# Substitutions in a minibinder against a Virgisporangium secreted protein

The target was a secreted protein/lipoprotein from Virgisporangium, or possibly one domain of it.

Target sequence: MRAETPRWWEAGGRTTSALIAGLLVLSGCGAPRRDRSPEPPAVSLAPAATPTPDPSTSAVTAALAAYRSMWTSYIEAGRTTDPQDDAVIGRYADGDALAALQAGLDVNRRDGVIVKGDVTMSPKTTAMTPGKVEVLDCLDTSASTRVKATPGGAPFTDSPGGKRRVTASVRDLAGTWKVISFVPYEVGSC

Starting binder: MSKLDEFVEKLRRILRRSPSLSPEGRRYLDALEQSTSSDDKQMMFIMLLQALSDDDDDDSGAAARLRRWGLSREERRELKELAREFARSRR

Co-folded model of the target and the binder:
Amino acid sequence: MRAETPRWWEAGGRTTSALIAGLLVLSGCGAPRRDRSPEPPAVSLAPAATPTPDPSTSAVTAALAAYRSMWTSYIEAGRTTDPQDDAVIGRYADGDALAALQAGLDVNRRDGVIVKGDVTMSPKTTAMTPGKVEVLDCLDTSASTRVKATPGGAPFTDSPGGKRRVTASVRDLAGTWKVISFVPYEVGSC
Amino acid sequence: MSKLDEFVEKLRRILRRSPSLSPEGRRYLDALEQSTSSDDKQMMFIMLLQALSDDDDDDSGAAARLRRWGLSREERRELKELAREFARSRR
Repeated sequence: MRAETPRWWEAGGRTTSALIAGLLVLSGCGAPRRDRSPEPPAVSLAPAATPTPDPSTSAVTAALAAYRSMWTSYIEAGRTTDPQDDAVIGRYADGDALAALQAGLDVNRRDGVIVKGDVTMSPKTTAMTPGKVEVLDCLDTSASTRVKATPGGAPFTDSPGGKRRVTASVRDLAGTWKVISFVPYEVGSC
Repeated sequence: MSKLDEFVEKLRRILRRSPSLSPEGRRYLDALEQSTSSDDKQMMFIMLLQALSDDDDDDSGAAARLRRWGLSREERRELKELAREFARSRR
């Protein structure tokens, strides 16, 4: 029964109720130690100006974290030939991005190689709409190479990668931010 | 020859023989031909898989980049078949 409450639409009030919980916590926490001095009540209520992160900042933070974690989980999954580690990438990537990274790991396995080293990222946001953040990165793979997974057999040598521009689309999928697509450019593009 | 090297060599042949390859496509081909890194080769493969996704007509990402290479419809079809061949050849 009950009209679905139109109260949510009132300035997006339902999301702010979570923020109000944070406000409640603020009220008491820091003051008890000074209880000896009688404090005038007029000031007590609003120790106030604790900034609350706005929703845009929270989305940017989550999207950049998902982007970074996509690359680190991809590198970690590449350190072995065991395909079970590929599933971890799915925490941070979905759709075309996930499928392409998994296919790249499969090629490594067919070639009998694993990844050594690490990568460095410097992502920033370039655009934002509700539920979607666009990212620009200068991905540096110069400290990463591929080596044979097992000794023996034909020799394999590799050269390090380099710095490349990456653009990425990151989306909020039911509360979880994941990279859905990205474009790696050629080395030297950043 | 590794599987990744086979992919890259077939890709180079398609791009080298395209009479309509744009300056952006030429720069990508030149960068690929100068690279000996497995990382660079793998990033090209990953880019193509995303550009050739059937469920993506989003004009941002890899598909828009591929369209700027100026390839003919037949050449784009060749790239799609190449990428799918390598994605399906798991093992």

All structures and binding changes were computational predictions, and none was measured experimentally.

## Round 1

Per the model, Met43Arg + Arg65Trp + Ser89Pro probably impaired recognition of the target severely. Met43, on binder helix 3, had packed against the target's Trp71, Arg164 and Pro184. Arginine lost Trp71 and brought its positive charge close to Arg164, a likely source of repulsion, and the binder shifted. Trp65 on helix 4 gave up a salt bridge to target Glu186, while Pro89 on helix 5 lost a backbone hydrogen bond to target Arg110. Any of these could have contributed. The starting design remained the template.

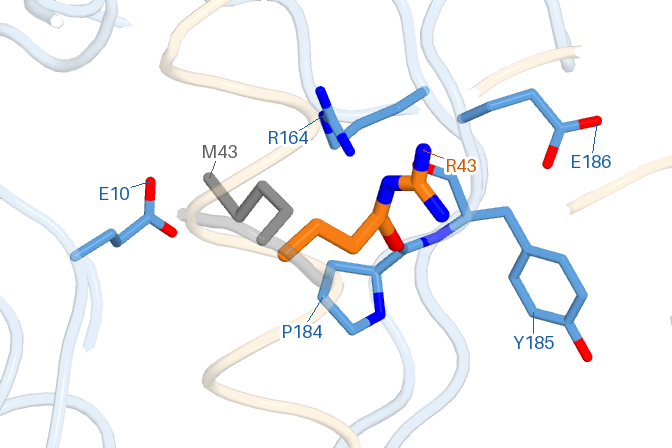
Met43Arg near target Arg164, Pro184 and Glu186, with the old binder overlaid on the new pose, the old side chain gray, the new one orange and target residues blue. Each close-up shows one of several predicted models, with close polar atoms joined by dashes; the discussion ignores those that don't recur across predictions.

## Round 2

Ala31Val + Arg91His was introduced, and the predicted outcome for binding was essentially no change. On helix 2, valine rested against target Glu186 as alanine had. The binder's terminal Arg91 had only grazed target Arg110, so little seemed lost when histidine made no lasting contact. Neither substitution was kept.

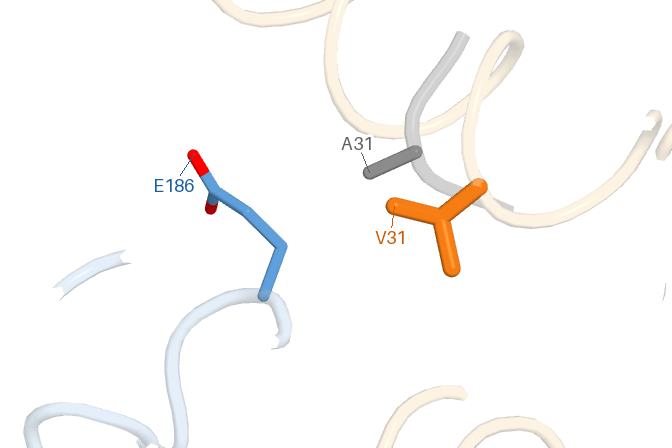
Ala31Val beside target Glu186.

## Round 3

With Lys3Tyr + Arg65Gln in place, predicted binding stayed level. Tyr3 on helix 1 retained the backbone hydrogen bond to target Asp111 and added packing against Val107 and Arg110. Gln65 still touched target Tyr185 but lost the salt bridge to Glu186. Binder Arg27 paired with that glutamate instead, which may have compensated. The template was unchanged.

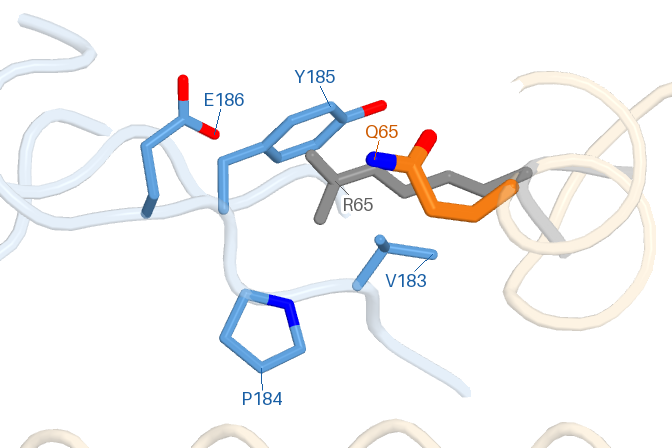
Arg65Gln alongside the target stretch from Val183 to Glu186.

## Round 4

According to the model, Ile46Leu + Leu49Val + Arg90Leu probably enhanced recognition. On helix 3, Leu46 kept the target's Ala100 and Phe182 and also reached Leu101, while the smaller Val49 still met Ala100. On helix 5, Arg90 had formed a salt bridge with target Asp106 but sat near the like-charged Arg109. Leucine instead lay against the target's Asp106, Val107 and Arg110.

Elsewhere, binder Tyr28 and Arg68 picked up target Tyr185, and binder Phe86 lost a backbone hydrogen bond to target Arg110. A better nonpolar fit and less repulsion plausibly explained the gain, though no substitution was tested alone. This design became the template.

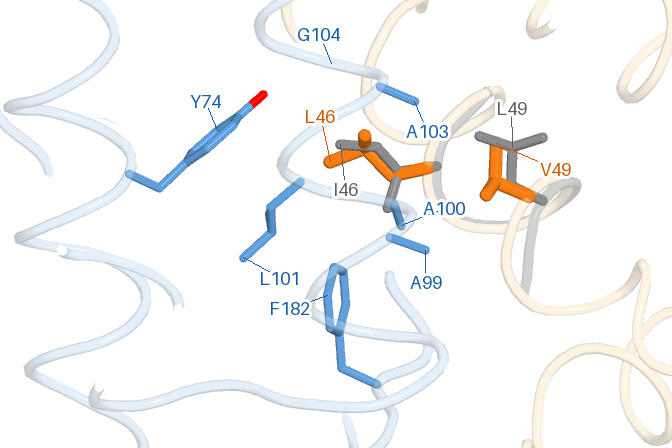
Ile46Leu + Leu49Val among target Ala100, Leu101, Ala103 and Phe182.

## Round 5

The new template received Val49Ile + Gln50Pro + Gly61Asp, and the computed result was a decline in binding. Gln50 had packed against the target's Asp96, Ala100 and Phe182 and hydrogen-bonded to the Phe182 backbone. Proline kept only Asp96 and, lacking a backbone NH, may have distorted helix 3. Ile49 reached target Trp8 and Ala99, while the binder's loop residue Asp61 found no stable partner. The pose shifted, and binder Tyr28 and Thr36 lost their contacts. The variant was dropped.

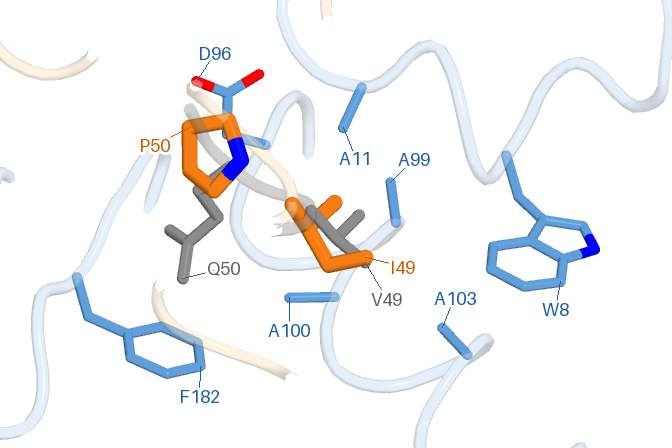
Val49Ile + Gln50Pro with target Trp8, Asp96, Ala100 and Phe182.

## Round 6

With Ser2Leu + Lys3Glu + Met43Pro in place, modelled binding fell. Pro43 stayed against target Arg164 and Pro184 but no longer reached Trp71, and it may have strained helix 3. At the binder's N-terminus, Leu2 made a backbone hydrogen bond to target Arg110, which Glu3 only brushed, and Leu4 let go of target Val107 and Asp111. Either region could have caused the decline. The round 4 template stood.

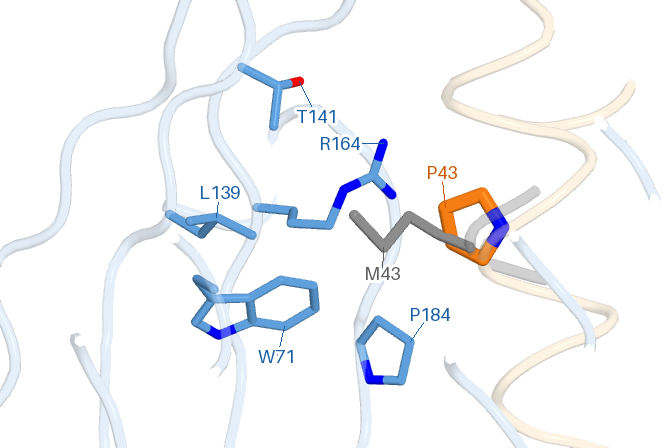
Met43Pro near target Trp71, Arg164 and Pro184.

## Round 7

The model indicated that Met43Asp + Ser60Ile probably weakened recognition greatly. The binder adopted a different pose, with Asp43 away from methionine's former site and near the like-charged target Asp96. Loop residue Ser60 had only skimmed target Ser181 and Val183, and isoleucine made no persistent contact. The likelier cause was therefore position 43, where a short carboxylate would be a poor replacement for a long nonpolar chain. Both substitutions were discarded.

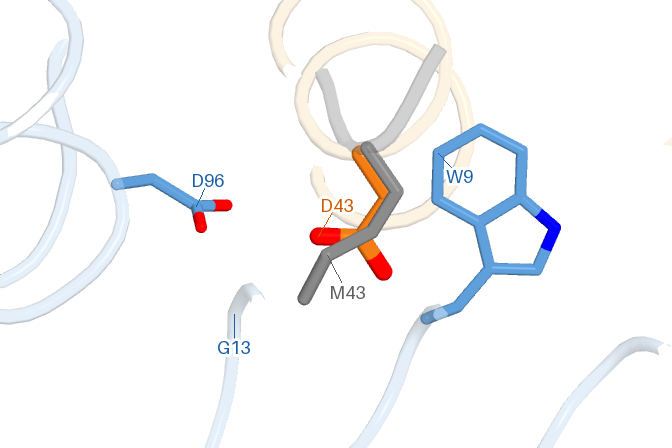
Met43Asp with target Trp9, Gly13 and Asp96, the old binder overlaid on the new pose.

## Round 8

Leu46Met + Val49Thr + Arg65Gln was applied, with no appreciable change in predicted binding. Met46 kept the target's Ala100 and Leu101 and exchanged Phe182 for Tyr74 and Gly104. The more polar Thr49 scarcely reached target Ala100, and Gln65 retained only target Val183. The binder's N-terminus also lost its hold on target Asp111, while binder Tyr28 gained a hydrogen bond to the target's Pro184 backbone. Gains and losses may have balanced, and the template was retained.

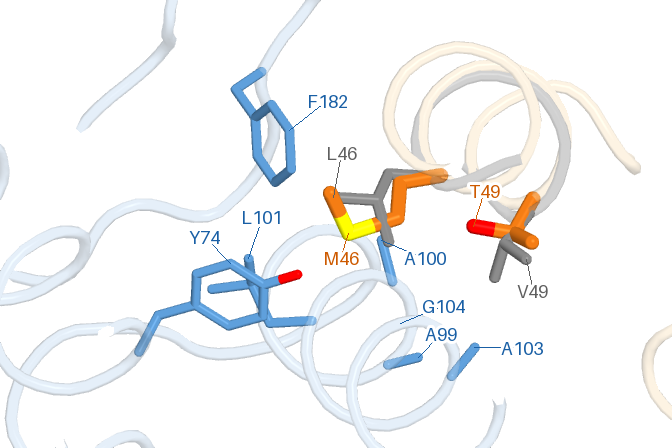
Leu46Met + Val49Thr among target Tyr74, Ala100, Leu101 and Gly104.

## Round 9

With Tyr28Trp + Gln50Arg + Leu90Phe in place, computed binding fell sharply. Arg50 formed a salt bridge with target Asp96 but lost glutamine's packing and its hydrogen bond to the target's Phe182 backbone. Binder Leu46 also slipped off target Leu101. By contrast, Trp28 and Phe90 kept their predecessors' partners and added hydrogen bonds to target Glu186 and Arg110, respectively. This pointed to position 50 without isolating it: a charge pair apparently could not replace glutamine's fit. Nothing was carried forward.

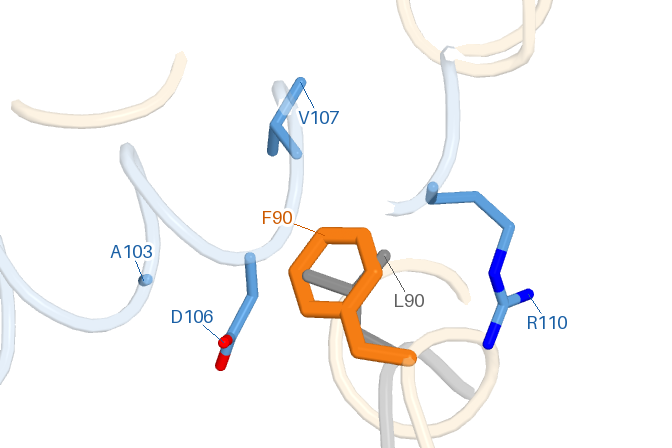
Leu90Phe beside target Asp106, Val107 and Arg110.

## Round 10

The binder was given Arg68Trp + Leu90Ile, and the predicted outcome was much the same binding. Trp68 on helix 4 lost arginine's hydrogen bond to target Tyr185, suggesting that this bond was dispensable. Ile90 covered the same target residues as leucine, as might be expected of a similar aliphatic chain, and added a backbone hydrogen bond to target Arg110. The template stayed as it was.

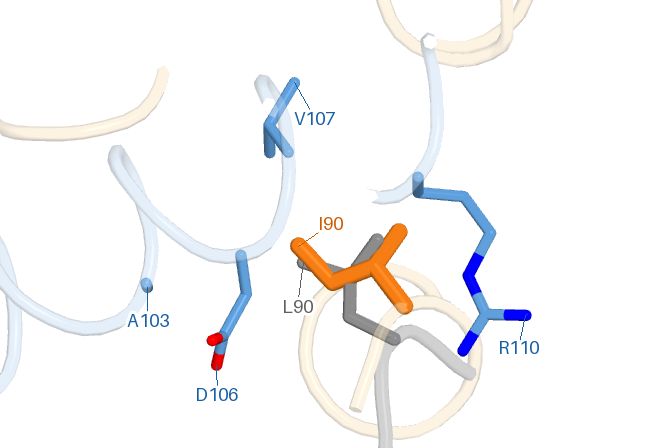
Leu90Ile beside target Asp106, Val107 and Arg110.

## Round 11

With Lys3Glu + Ser60Thr in place, modelled binding held steady. Glu3 turned a like-charge encounter with target Arg110 into a salt bridge and kept the backbone hydrogen bond to Asp111. Thr60 had no lasting contact. The improved charge pairing brought no evident benefit, which the contacts alone did not explain. Neither substitution was adopted.

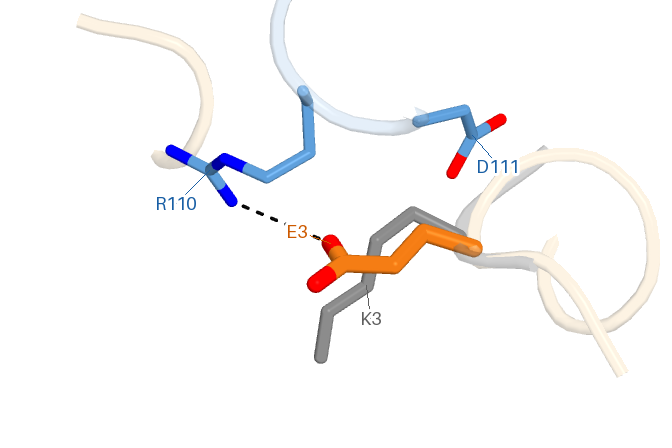
Lys3Glu next to target Arg110 and Asp111.

## Round 12

Per the model, Tyr28Trp + Leu46Glu + Ser53Gln probably left recognition intact. Glu46 lost the target's Leu101 and Phe182 but packed against Ala100 and Gly104 and hydrogen-bonded to Tyr74, which may have made a charge tolerable in this largely nonpolar site. Gln53 settled against target Asp96. Trp28 added target Pro184, and its presence here made it a less likely cause of the round 9 decline. The template did not change.

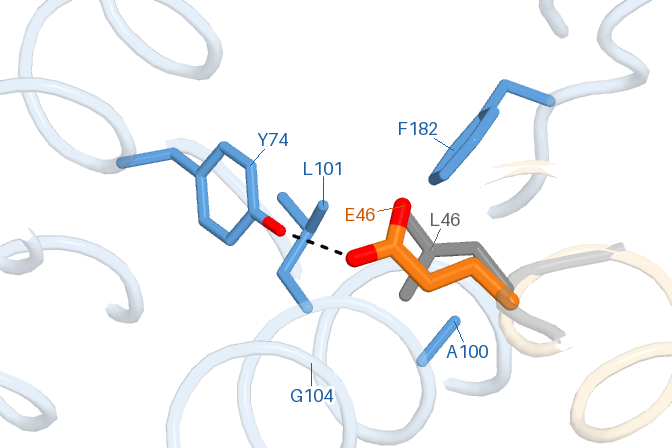
Leu46Glu among target Tyr74, Ala100, Gly104 and Phe182.

## Round 13

Asp39Asn + Arg65Tyr was introduced, and the computed effect on binding was negligible. Asp39 on helix 3 had formed salt bridges with target Arg146 and Arg164. Neutral asparagine instead hydrogen-bonded to Arg146 and the target's Ser144 backbone. Tyr65 likewise replaced a salt bridge to target Glu186 with a hydrogen bond, while binder Arg27 supplied the countercharge. Hydrogen bonding seemed sufficient at both positions. The round 4 design remained the template.

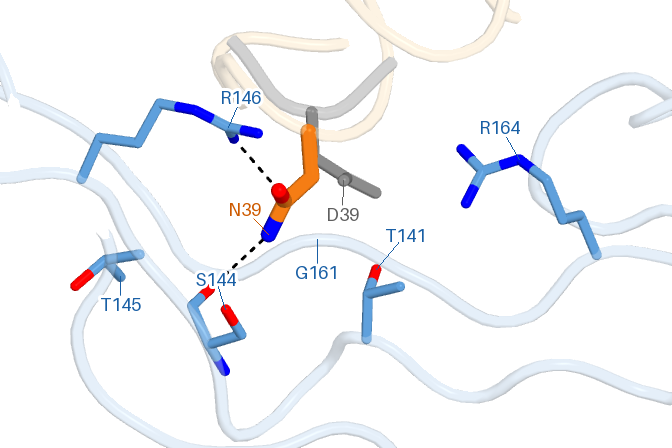
Asp39Asn with target Thr141, Ser144, Arg146 and Arg164.

## Round 14

With Asp54Gln + Arg65Gln in place, predicted binding rose. Asp54, in the loop after helix 3, had made no stable contact, whereas glutamine hydrogen-bonded to target Asp96. A neutral donor plausibly suited that acidic residue better than another carboxylate. Gln65 kept its packing against target Val183 and Tyr185, and binder Arg27 took over the salt bridge to target Glu186. Arg65Gln had brought no gain in earlier combinations, which suggested, without proving, that Asp54Gln mattered more. Both entered the template.

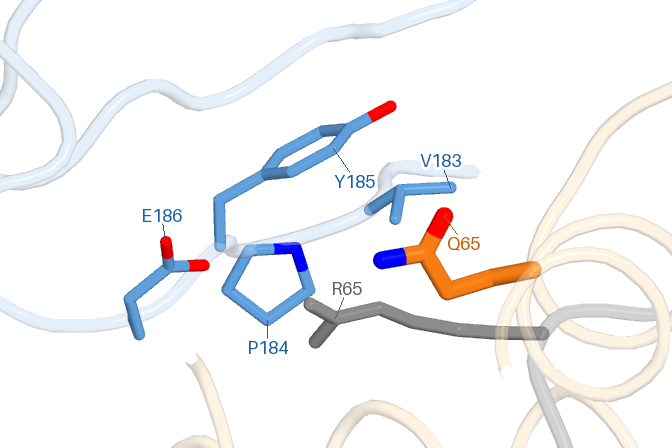
Arg65Gln beside target Val183, Pro184, Tyr185 and Glu186.

## Round 15

In the model, Ser38Tyr + Leu79Ala probably left recognition about the same. Ser38 on helix 3 had hydrogen-bonded to target Asp158 through both side chain and backbone. Tyrosine kept the backbone bond, spread across the target's Val107, Asp111, Val113, Arg146 and Phe156, and hydrogen-bonded to Asp111 and the Val107 backbone. Binder position 79 stayed out of the interface. Binder Ser37 and Gln65 lost some packing, but it was unclear why so much new contact yielded no gain. The variant was not kept.

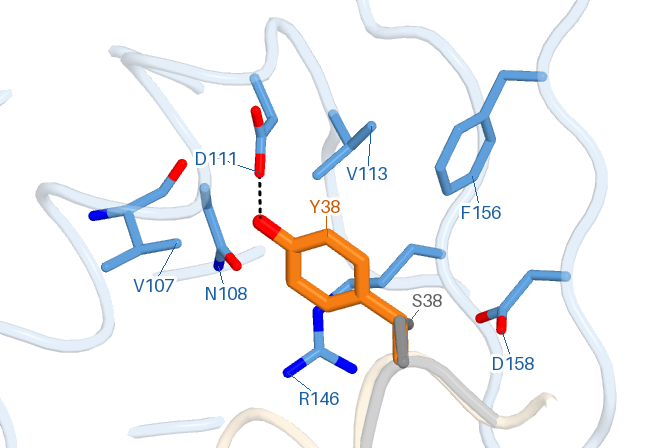
Ser38Tyr among target Val107, Asp111, Phe156 and Asp158.

## Final design and what the predictions favored

The best design by predicted binding came from round 14 and carried Ile46Leu + Leu49Val + Asp54Gln + Arg65Gln + Arg90Leu.

Final binder: MSKLDEFVEKLRRILRRSPSLSPEGRRYLDALEQSTSSDDKQMMFLMLVQALSQDDDDDSGAAAQLRRWGLSREERRELKELAREFARSLR

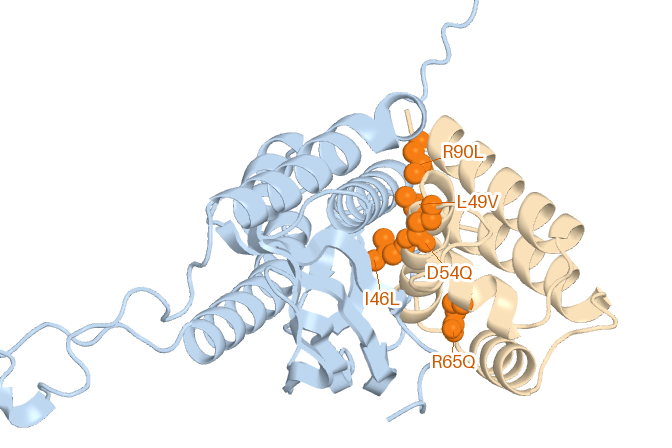
The final complex, with the target pale blue, the binder pale orange and side chains that differ from the start as orange spheres.

Binder helix 3 carried the modelled interface. The predictions favored a long nonpolar methionine at position 43, against target Trp71 and Pro184, and glutamine at 50, bonded to the target's Phe182 backbone. Every variant replacing either did worse, although always alongside other substitutions. Binder Asp40, Gln42 and Phe45 also engaged the target but were never varied.

Around this core, the predictions favored aliphatic side chains at binder positions 46, 49 and 90, facing the target helix from Ala100 to Arg110, and glutamine at 54, facing target Asp96, together with glutamine at 65. Binder positions 3, 38, 39, 46 and 65 accepted varied chemistry, and extra contacts or salt bridges did not reliably help. The choices to avoid were a charge or proline at 43, and arginine or proline at 50.